Interviewer: The target is the toxic cation resistance protein from Streptomyces: MAAISLRKVEETAPALVSLYKTAGVSLTKHGMDGLRAAVYLVIDYSGSMKPYYKDGSVQALADRVLGLSAHLDDDGRVPVVFFSTDVDAETDIGLADHQGRIERIVAGLGHMGKTSYHLAMDAVIDHYLDSGSREPALVVFQTDGGPINKLAAERYLCKAARLPLFWQFIGFGDPSSKQFDYLRKLDELSVPDKRCVDNAGFFHAGQDPRKVSDAELYDRLVAEFPKWLVAARAQGIVPPRD

The starting minibinder is: MNKRLKKLMLDDGFTEEEFNIVFEDDDFDKFFGNTKFGRRLRKAFNRFFTEHPELDDLSIDDD

The two are predicted to dock like this:
């Protein structure tokens, strides 16, 4: 059973009903019925992201993540981290306040910077550890380029492999750009002695992420998570499900 | 292990133990522990990379 019912979504966030239903189809397809998981959204706030904020691509991703999260987490809120050189905001978004939420948050932010992945990772990990949860977490990590501090990002991801967090990276922009060489390498990276499980995935949403259908986006968002979950349970990172 | 990285961290005031906690996987509980020590270590590590932009292109495989 979904954490938040269709009826509740119809009453609270009617604009998300189609996304909620489409997410439900993908979750069933991938064997994730009745799964409970935390969902985090990490959004790149670097200067090159300006077109995606203006054209609604960021808000569209947030709405899609909310549609998914409503099945997995009964809190009704998705923690959101905006990052550039530093963490620019740590906030949340929910079913009742999703419309225009990204624009309202970024209106209060200052100058856009670079891409310090490790600081965004630290913020998510801190939030998760402070929550006291032992539930698995899906971290949707959106960016349009590689990290400024590759070693720090690698260290955090390797250390985080013993935590019940799966890092799903999503690239916006030119799929052939060298900016994504790090993420492609990271997705394929065997850090065999230092990563007990493969805790990261990567896919590219293209130059116009809004053109990726809802069904395709959801299928790609949840393709690796259940595979990771099996491995993480086998390693004792995530408690067994009863 | 990058010898220049280790020297810079020790010169910045990290102990040998703190360096090893950051770079050894079997000490992940000390690094991510929801403790005062773990939080301080993570903050110091993050500040270190902010203050050393010459390391931006460095990766574990460099050397």
């Amino acid at each position: 059973m979904a954490a938040i019912s269709l009826r509740k979504v119809e009453e609270t966030a009617p604009a998300l009903v189609s996304l909620y239903k489409t997410a439900g189809v993908s979750l069933t397809k991938h064997g994730m019925d009745g799964l409970r998981a935390a969902v985090y959204l990490v959004i790149d706030y670097s200067g090159s992201m300006k077109p995606y904020y203006k054209d609604g691509s960021v808000q569209a991703l947030a709405d899609r993540v909310l549609g998914l999260s409503a099945h997995l987490d009964d809190d009704g809120r998705v923690p959101v981290v905006f990052f550039s050189t530093d963490v620019d905001a740590e906030t949340d978004i929910g079913l009742a306040d999703h419309q225009g939420r990204i624009e309202r948050i970024v209106a209060g932010l200052g100058h856009m910077g670079k891409t310090s992945y490790h600081l965004a990772m630290d913020a998510v990990i801190d939030h998760y550890l402070d929550s006291g949860s032992r539930e698995p977490a899906l971290v949707v990590f959106q960016t349009d380029g590689g990290p400024i501090n590759k070693l720090a990002a690698e260290r955090y991801l390797c250390k985080a492999a013993r935590l019940p967090l799966f890092w799903q990276f999503i690239g916006f922009g030119d799929p052939s750009s060298k900016q994504f060489d790090y993420l492609r390498k990271l997705d394929e990276l065997s850090v065999p002695d230092k990563r007990c499980v493969d805790n990261a995935g990567f896919f590219h949403a293209g130059q116009d992420p809004r053109k990726v259908s809802d069904a395709e986006l959801y299928d790609r968002l949840v393709a690796e998570f259940p595979k990771w979950l099996v491995a993480a349970r086998a390693q004792g990172i995530v408690p067994p499900r009863d | 292990m990058n010898k220049r990285l280790k020297k810079l961290m020790l010169d910045d005031g990290f102990t040998e133990e703190e360096f090893n906690i950051v770079f050894e996987d079997d000490d992940f509980d000390k690094f991510f522990g929801n403790t005062k020590f773990g939080r301080r270590l993570r903050k110091a590590f993050n500040r270190f990379f902010t203050e050393h932009p010459e390391l931006d292109d460095l990766s574990i495989d460099d050397d």

All structures and binding outcomes here are computed, and none is measured.

With the starting binder as the template, could F23Y, E24D and F28E cost it some grip?

Designer: No, the predicted grip stays about the same, so the template stands. Binder residue 23 trades packing against the target's Leu151 and Arg155 for a backbone hydrogen bond to Arg155. The new aspartate's backbone bonds to target Lys159, and the glutamate lies against target Arg162, as the phenylalanine does.

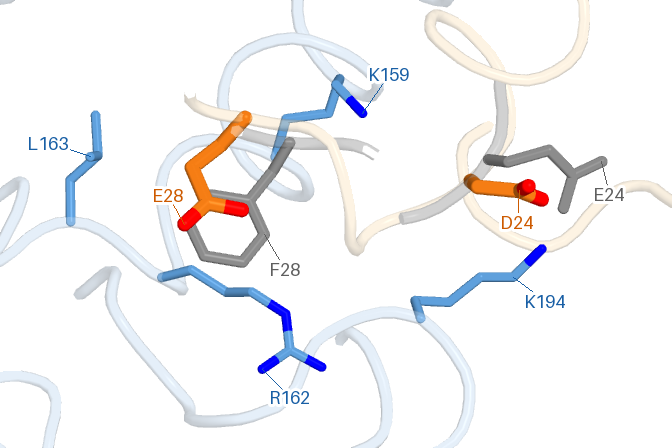
F28E and E24D near target Lys159, Arg162 and Lys194, with old side chains gray, new ones orange and target residues blue. These views use one predicted model apiece and draw its polar contacts as dashes; the description keeps to bonds found in a majority of the models.

Interviewer: Do F45L and N46W undermine what the template does well?

Designer: Yes, predicted binding is far worse, with no reliable pose. In the template, both positions touch target Tyr156, and binder Asn46 hydrogen-bonds to it. Tryptophan may be too bulky there, though this design cannot separate the changes.

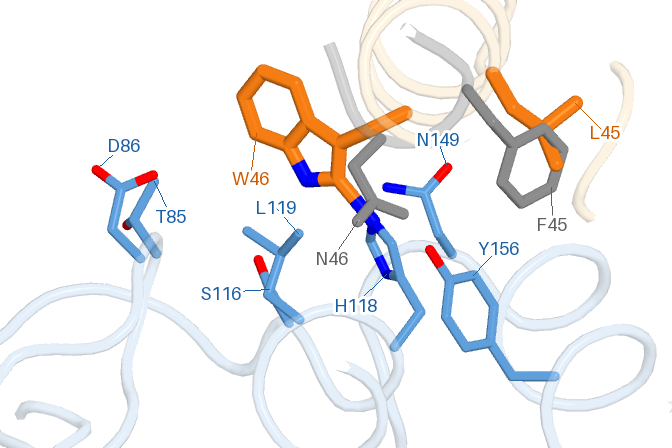
N46W and F45L near target His118, Leu119 and Tyr156.

Interviewer: Is a design with D25V and F49S likely to gain or lose affinity?

Designer: It is predicted to lose affinity, and its placement is uncertain. Binder Asp25 only grazes target Lys159, whereas binder Phe49 covers the target's Leu151 and Ala152. A small, polar serine probably cannot replace that hydrophobic cover.

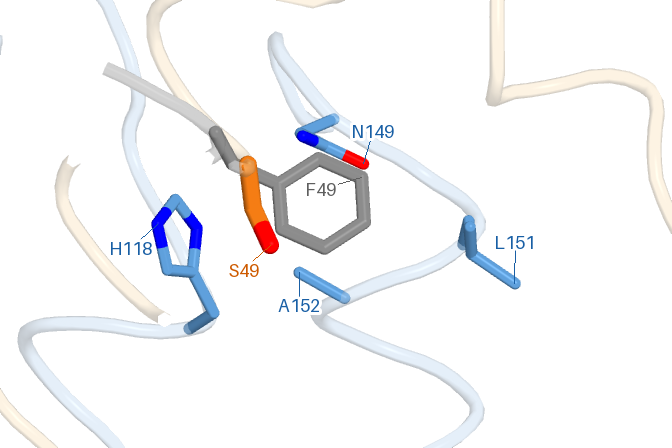
F49S near target Asn149, Leu151 and Ala152.

Interviewer: How would you characterise F45G with L58V?

Designer: Severely impaired binding is predicted, without a dependable pose. The template's Phe45 rests on target Ala152, Arg155 and Tyr156, and its Leu58 on target Leu151. Both changes remove nonpolar bulk, and glycine may also destabilise the binder's fourth helix.

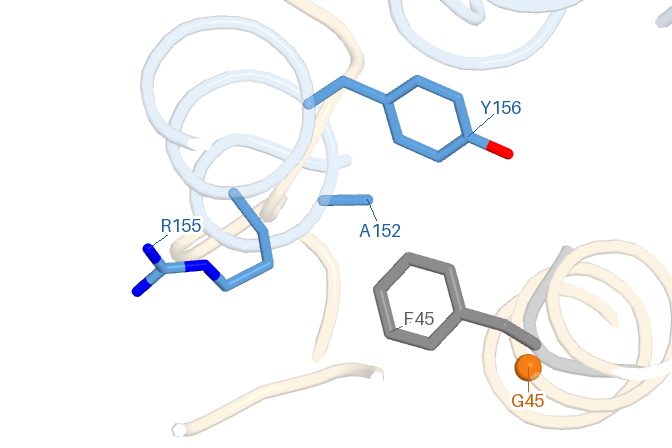
F45G laid onto the template's pose, near target Ala152, Arg155 and Tyr156.

Interviewer: Briefly, what is the expected effect of F45L with S59D?

Designer: They are expected to enhance binding, and this design becomes the template. Neither new residue touches the target steadily, so the contacts don't readily explain the gain, although binder Asn46 switches its hydrogen bond from target Tyr156 to His118. Since leucine is tolerated here, N46W looks the likelier problem in the earlier pairing.

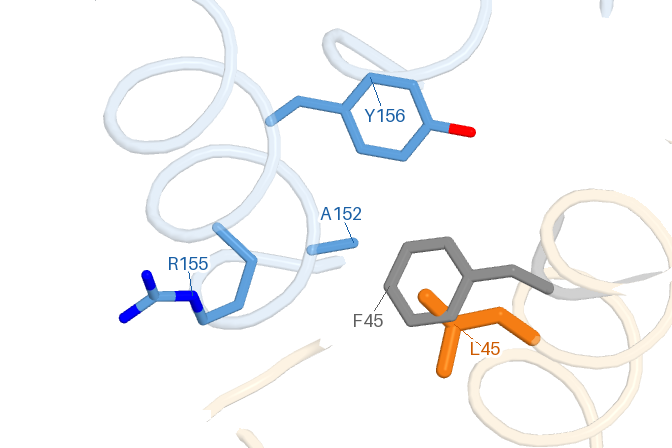
F45L near target Ala152, Arg155 and Tyr156.

Interviewer: What would you expect from F23Y, F31I and N46P?

Designer: Expect much weaker binding, with no trustworthy pose. The template's two rings touch target Leu151, Arg155, Tyr156 and Lys159, so packing may suffer. Proline is also suspect, because it disrupts helices and cannot reproduce asparagine's hydrogen bond to target His118.

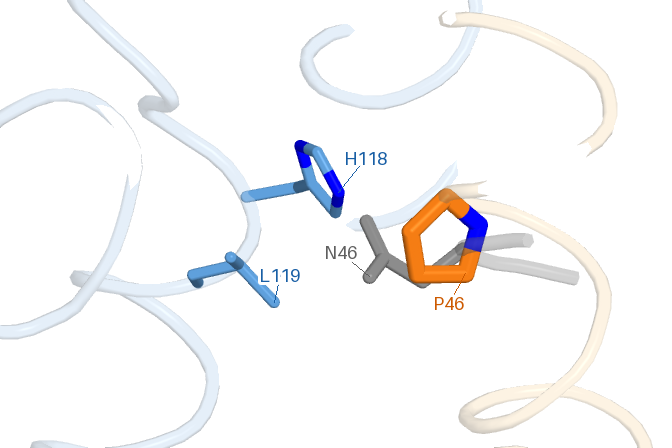
N46P laid onto the template's pose, near target His118 and Leu119.

Interviewer: Could F23T, N46T and D56V loosen the binder's grip?

Designer: Yes, the predicted grip loosens greatly, and the pose is unresolved. The template's Asp56 lies against target Asn149 and hydrogen-bonds to the backbone of target Lys150, which a valine side chain cannot do. The threonines also replace interface residues and suit helices poorly, so any of the three could contribute.

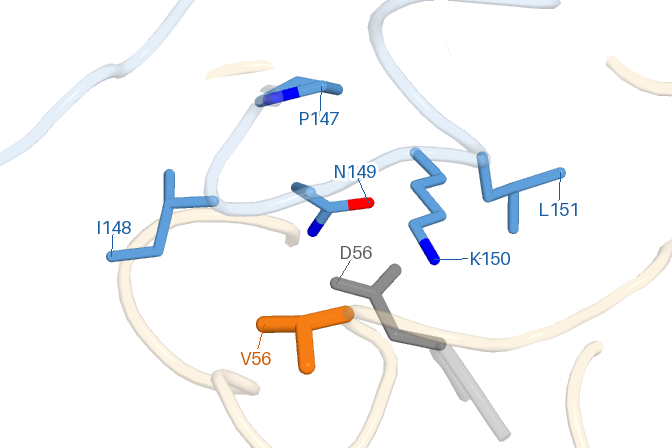
D56V near target Ile148, Asn149 and Lys150.

Interviewer: Do F31L, T35H and R42A undermine the template?

Designer: No, they build on it in the prediction, and all three are carried forward. Binder Leu31 keeps the contacts with target Tyr156 and Lys159, while binder His35 reaches target Asp126, where threonine has no stable contact.

Removing binder Arg42 sacrifices salt bridges to target Asp122 and Asp126, but the alanine still touches target Tyr156 and its backbone bonds to target His118. Meanwhile, binder Arg39 pairs with target Glu90 and Asp122. One arginine seems to take over the acidic patch from another.

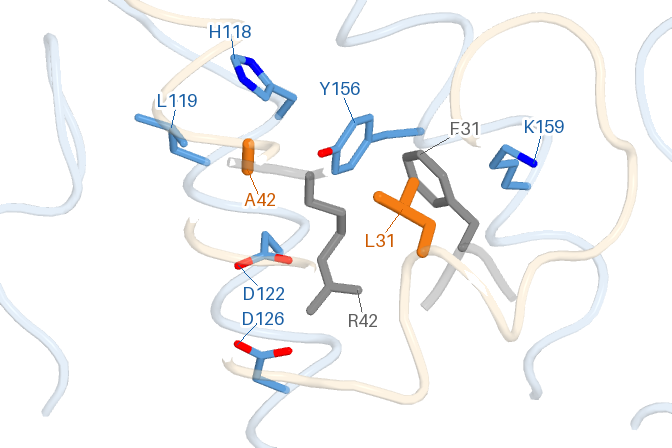
R42A and F31L near target His118, Asp122, Asp126, Tyr156 and Lys159.

Interviewer: Would I21M, F23I and D25K gain or lose affinity?

Designer: A large loss is predicted, with no convincing pose. The template's Ile21 and Asp25 make backbone hydrogen bonds to target Lys159, and its Phe23 and Asp25 engage target Arg155. Lysine may be repelled by those positive charges, though the other changes could also matter.

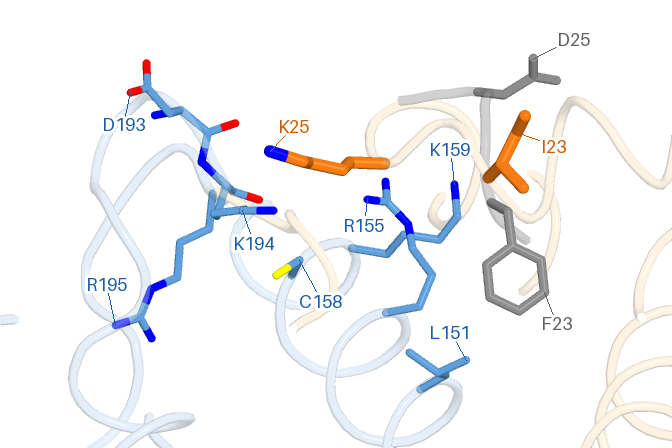
D25K and F23I laid onto the template's pose, near target Leu151, Arg155 and Lys159.

Interviewer: Characterise the outcome of H35T with A42R.

Designer: Modelled binding is greatly impaired, and the pose shifts. Binder Arg42 regains its salt bridges to target Asp122 and Asp126, but binder Arg39 loses its own, and the threonine makes no lasting contact. This reversal suggests that the earlier gain depends on binder His35, Ala42 or both, rather than on F31L alone.

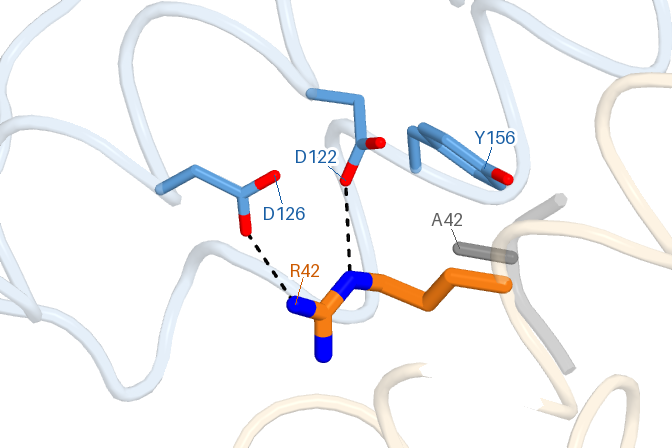
A42R near target Asp122, Asp126 and Tyr156, with the old binder laid onto the new pose.

Interviewer: In short, what should L45F and I60W do?

Designer: They are expected to diminish binding. Binder residue 45 moves from target Tyr156, which it touches in the current template, to Ala152. The tryptophan finds target Leu151, while binder Phe49 loses target Asn149. These exchanges don't clearly explain the decline.

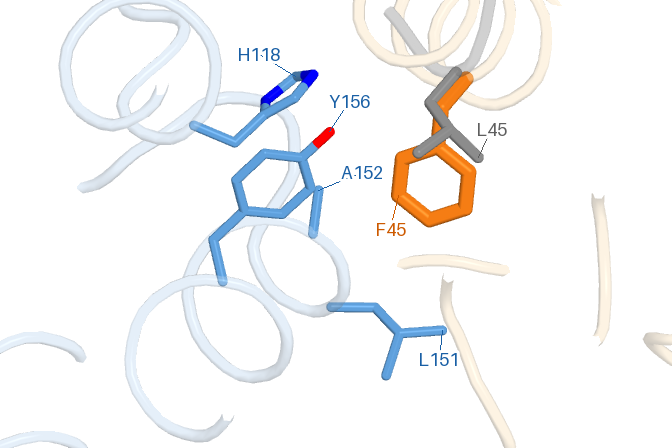
L45F near target Leu151, Ala152 and Tyr156.

Interviewer: What would you expect with V22D and D27E?

Designer: Expect far weaker binding, with no reliable placement. The template's Val22 nestles against target Arg155 and bonds to it through the backbone, while its Asp27 only brushes target Lys159. Aspartate might seem a natural partner for arginine, but it may sacrifice nonpolar packing that supports the binder's second helix.

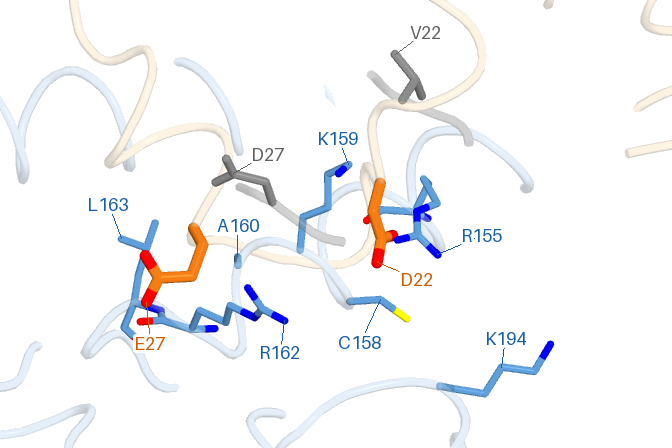
V22D and D27E laid onto the template's pose, near target Arg155, Lys159 and Arg162.

Interviewer: Could I21Y and F32Y cost some grip?

Designer: Yes, the modelled grip loosens. Binder residue 21 keeps its backbone bond to target Lys159. Binder residue 32, however, leaves the pocket formed by target Ile125, Tyr156, Lys159, Ala160 and Leu163, and touches Leu129 instead. That largely nonpolar site probably accommodates the added hydroxyl poorly.

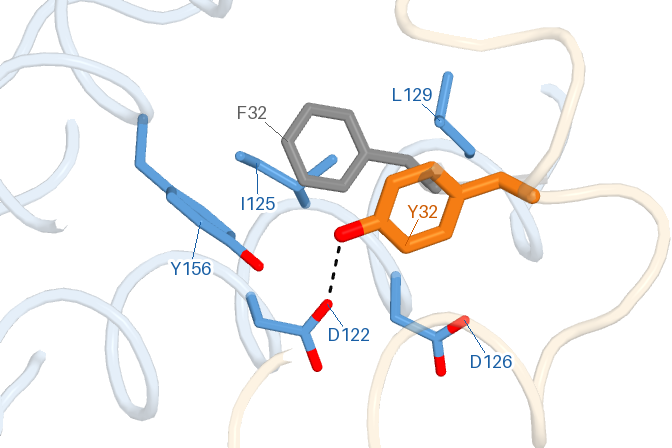
F32Y near target Ile125, Leu129 and Tyr156, with the old binder laid onto the new pose.

Interviewer: Do F23D, L31Y and F49Y undermine the template's strengths?

Designer: Yes, predicted binding falls sharply, and no pose is dependable. In the template, Phe23 meets target Arg155, Leu31 meets target Tyr156 and Lys159, and Phe49 covers target Asn149, Leu151 and Ala152. Each change adds polarity at a packing position, which may be costly to bury.

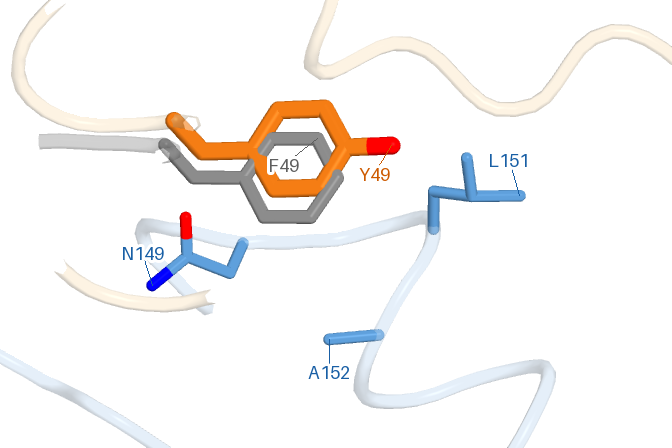
F49Y near target Asn149, Leu151 and Ala152.

Interviewer: Are F28I and I60L likely to raise or lower affinity?

Designer: They are predicted to raise it, and this design becomes the template. Binder Ile28 preserves the ring's contacts with target Lys159, Arg162 and Leu163. In the binder's tail, Leu60 settles against target Leu151 and Glu154, where isoleucine has no steady hold. That added packing may explain the gain, but neither change is isolated.

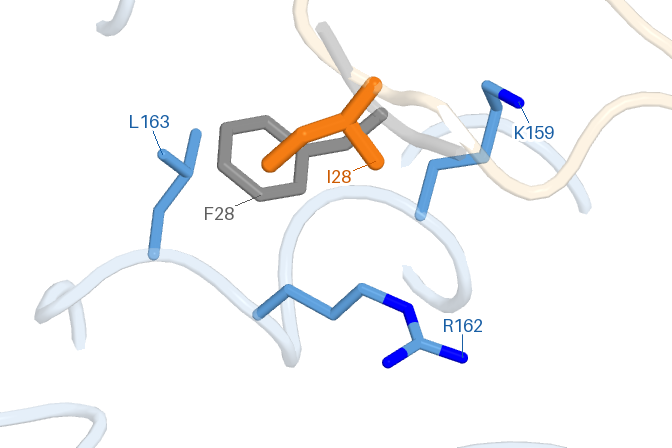
F28I near target Lys159, Arg162 and Leu163.

Interviewer: How would you characterise D26W with L31Y?

Designer: Heavily impaired binding is predicted. The tryptophan lies against target Lys159 and Arg162, where aspartate hardly reaches the surface. The tyrosine hydrogen-bonds to target Tyr156 but gives up Lys159. The binder's Asp25 and Ile28 also lose that lysine, and its Phe32 loses target Tyr156. The larger side chains may be displacing useful neighbours.

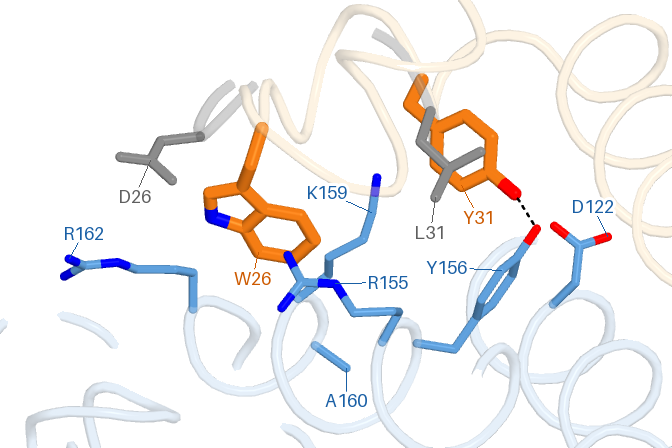
L31Y and D26W near target Tyr156, Lys159 and Arg162.

Interviewer: What is the expected effect of L8I and V22L?

Designer: They are expected to have little effect, so the template stays. Binder residue 8 has no consistent target contact either way. Binder Leu22 keeps the backbone bond to target Arg155 and gains Tyr156, while binder Leu45 moves from that tyrosine to target Ala152. The exchanges may simply cancel.

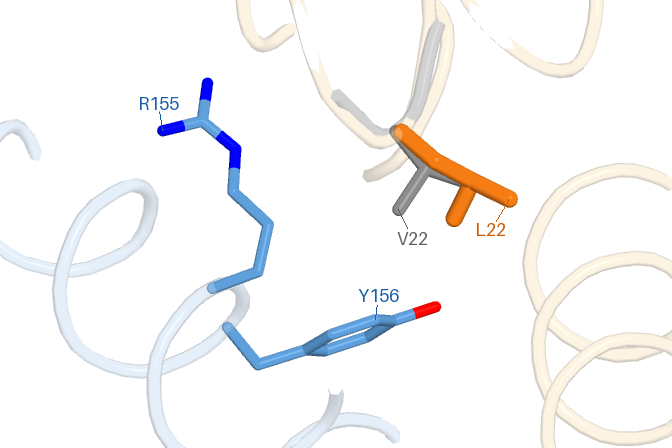
V22L near target Arg155 and Tyr156.

Interviewer: Which design is best overall?

Designer: The one carrying F28I, F31L, T35H, R42A, F45L, S59D and I60L. It is predicted to bind far better than the start, with a confidently modelled interface.

Its sequence is: MNKRLKKLMLDDGFTEEEFNIVFEDDDIDKLFGNHKFGRRLAKALNRFFTEHPELDDLDLDDD

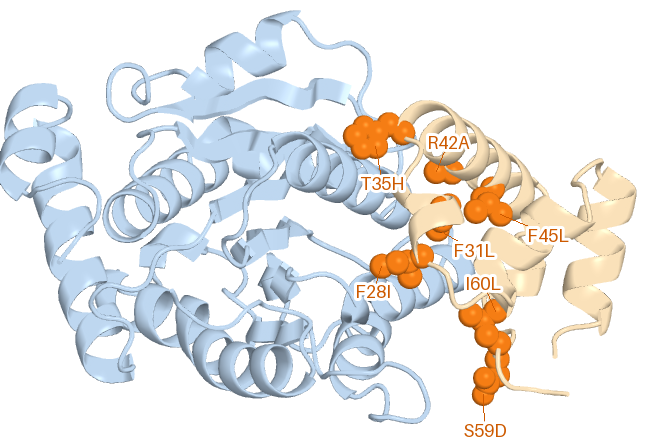
The final complex, with the target pale blue, the binder pale orange and side chains that differ from the start as orange spheres.

Interviewer: What does this target want from a binder?

Designer: The predictions favor hydrophobic cover along the target's surface from Leu151 to Leu163. The binder supplies phenylalanines at 23, 32 and 49, and aliphatic side chains at 28, 31, 45, 58 and 60. Backbone hydrogen bonds from binder residues 21, 22 and 25 hold target Arg155 and Lys159.

Beside that strip, they favor polar partners. Binder Arg39 pairs with target Glu90, Asp122 and Asp126, accompanied by histidine at binder position 35 and a small alanine at 42. Binder Asn46 hydrogen-bonds to target Ser116, Asn149 and the backbone of Thr85. Salt bridges join binder Lys43 to target Asp86, and binder Asp59 and Asp61 to target Lys194.

Because the changes come in groups, the warnings are inferences. On the binder, the predictions disfavor replacing Asn46, putting glycine at 45, placing tyrosine at 31, 32 or 49 or serine at 49, adding aspartate at 22 or lysine at 25, and restoring Thr35 with Arg42. Position 23 appears to want an aromatic ring. New contacts, even salt bridges, seem to help only when the surrounding interface holds together.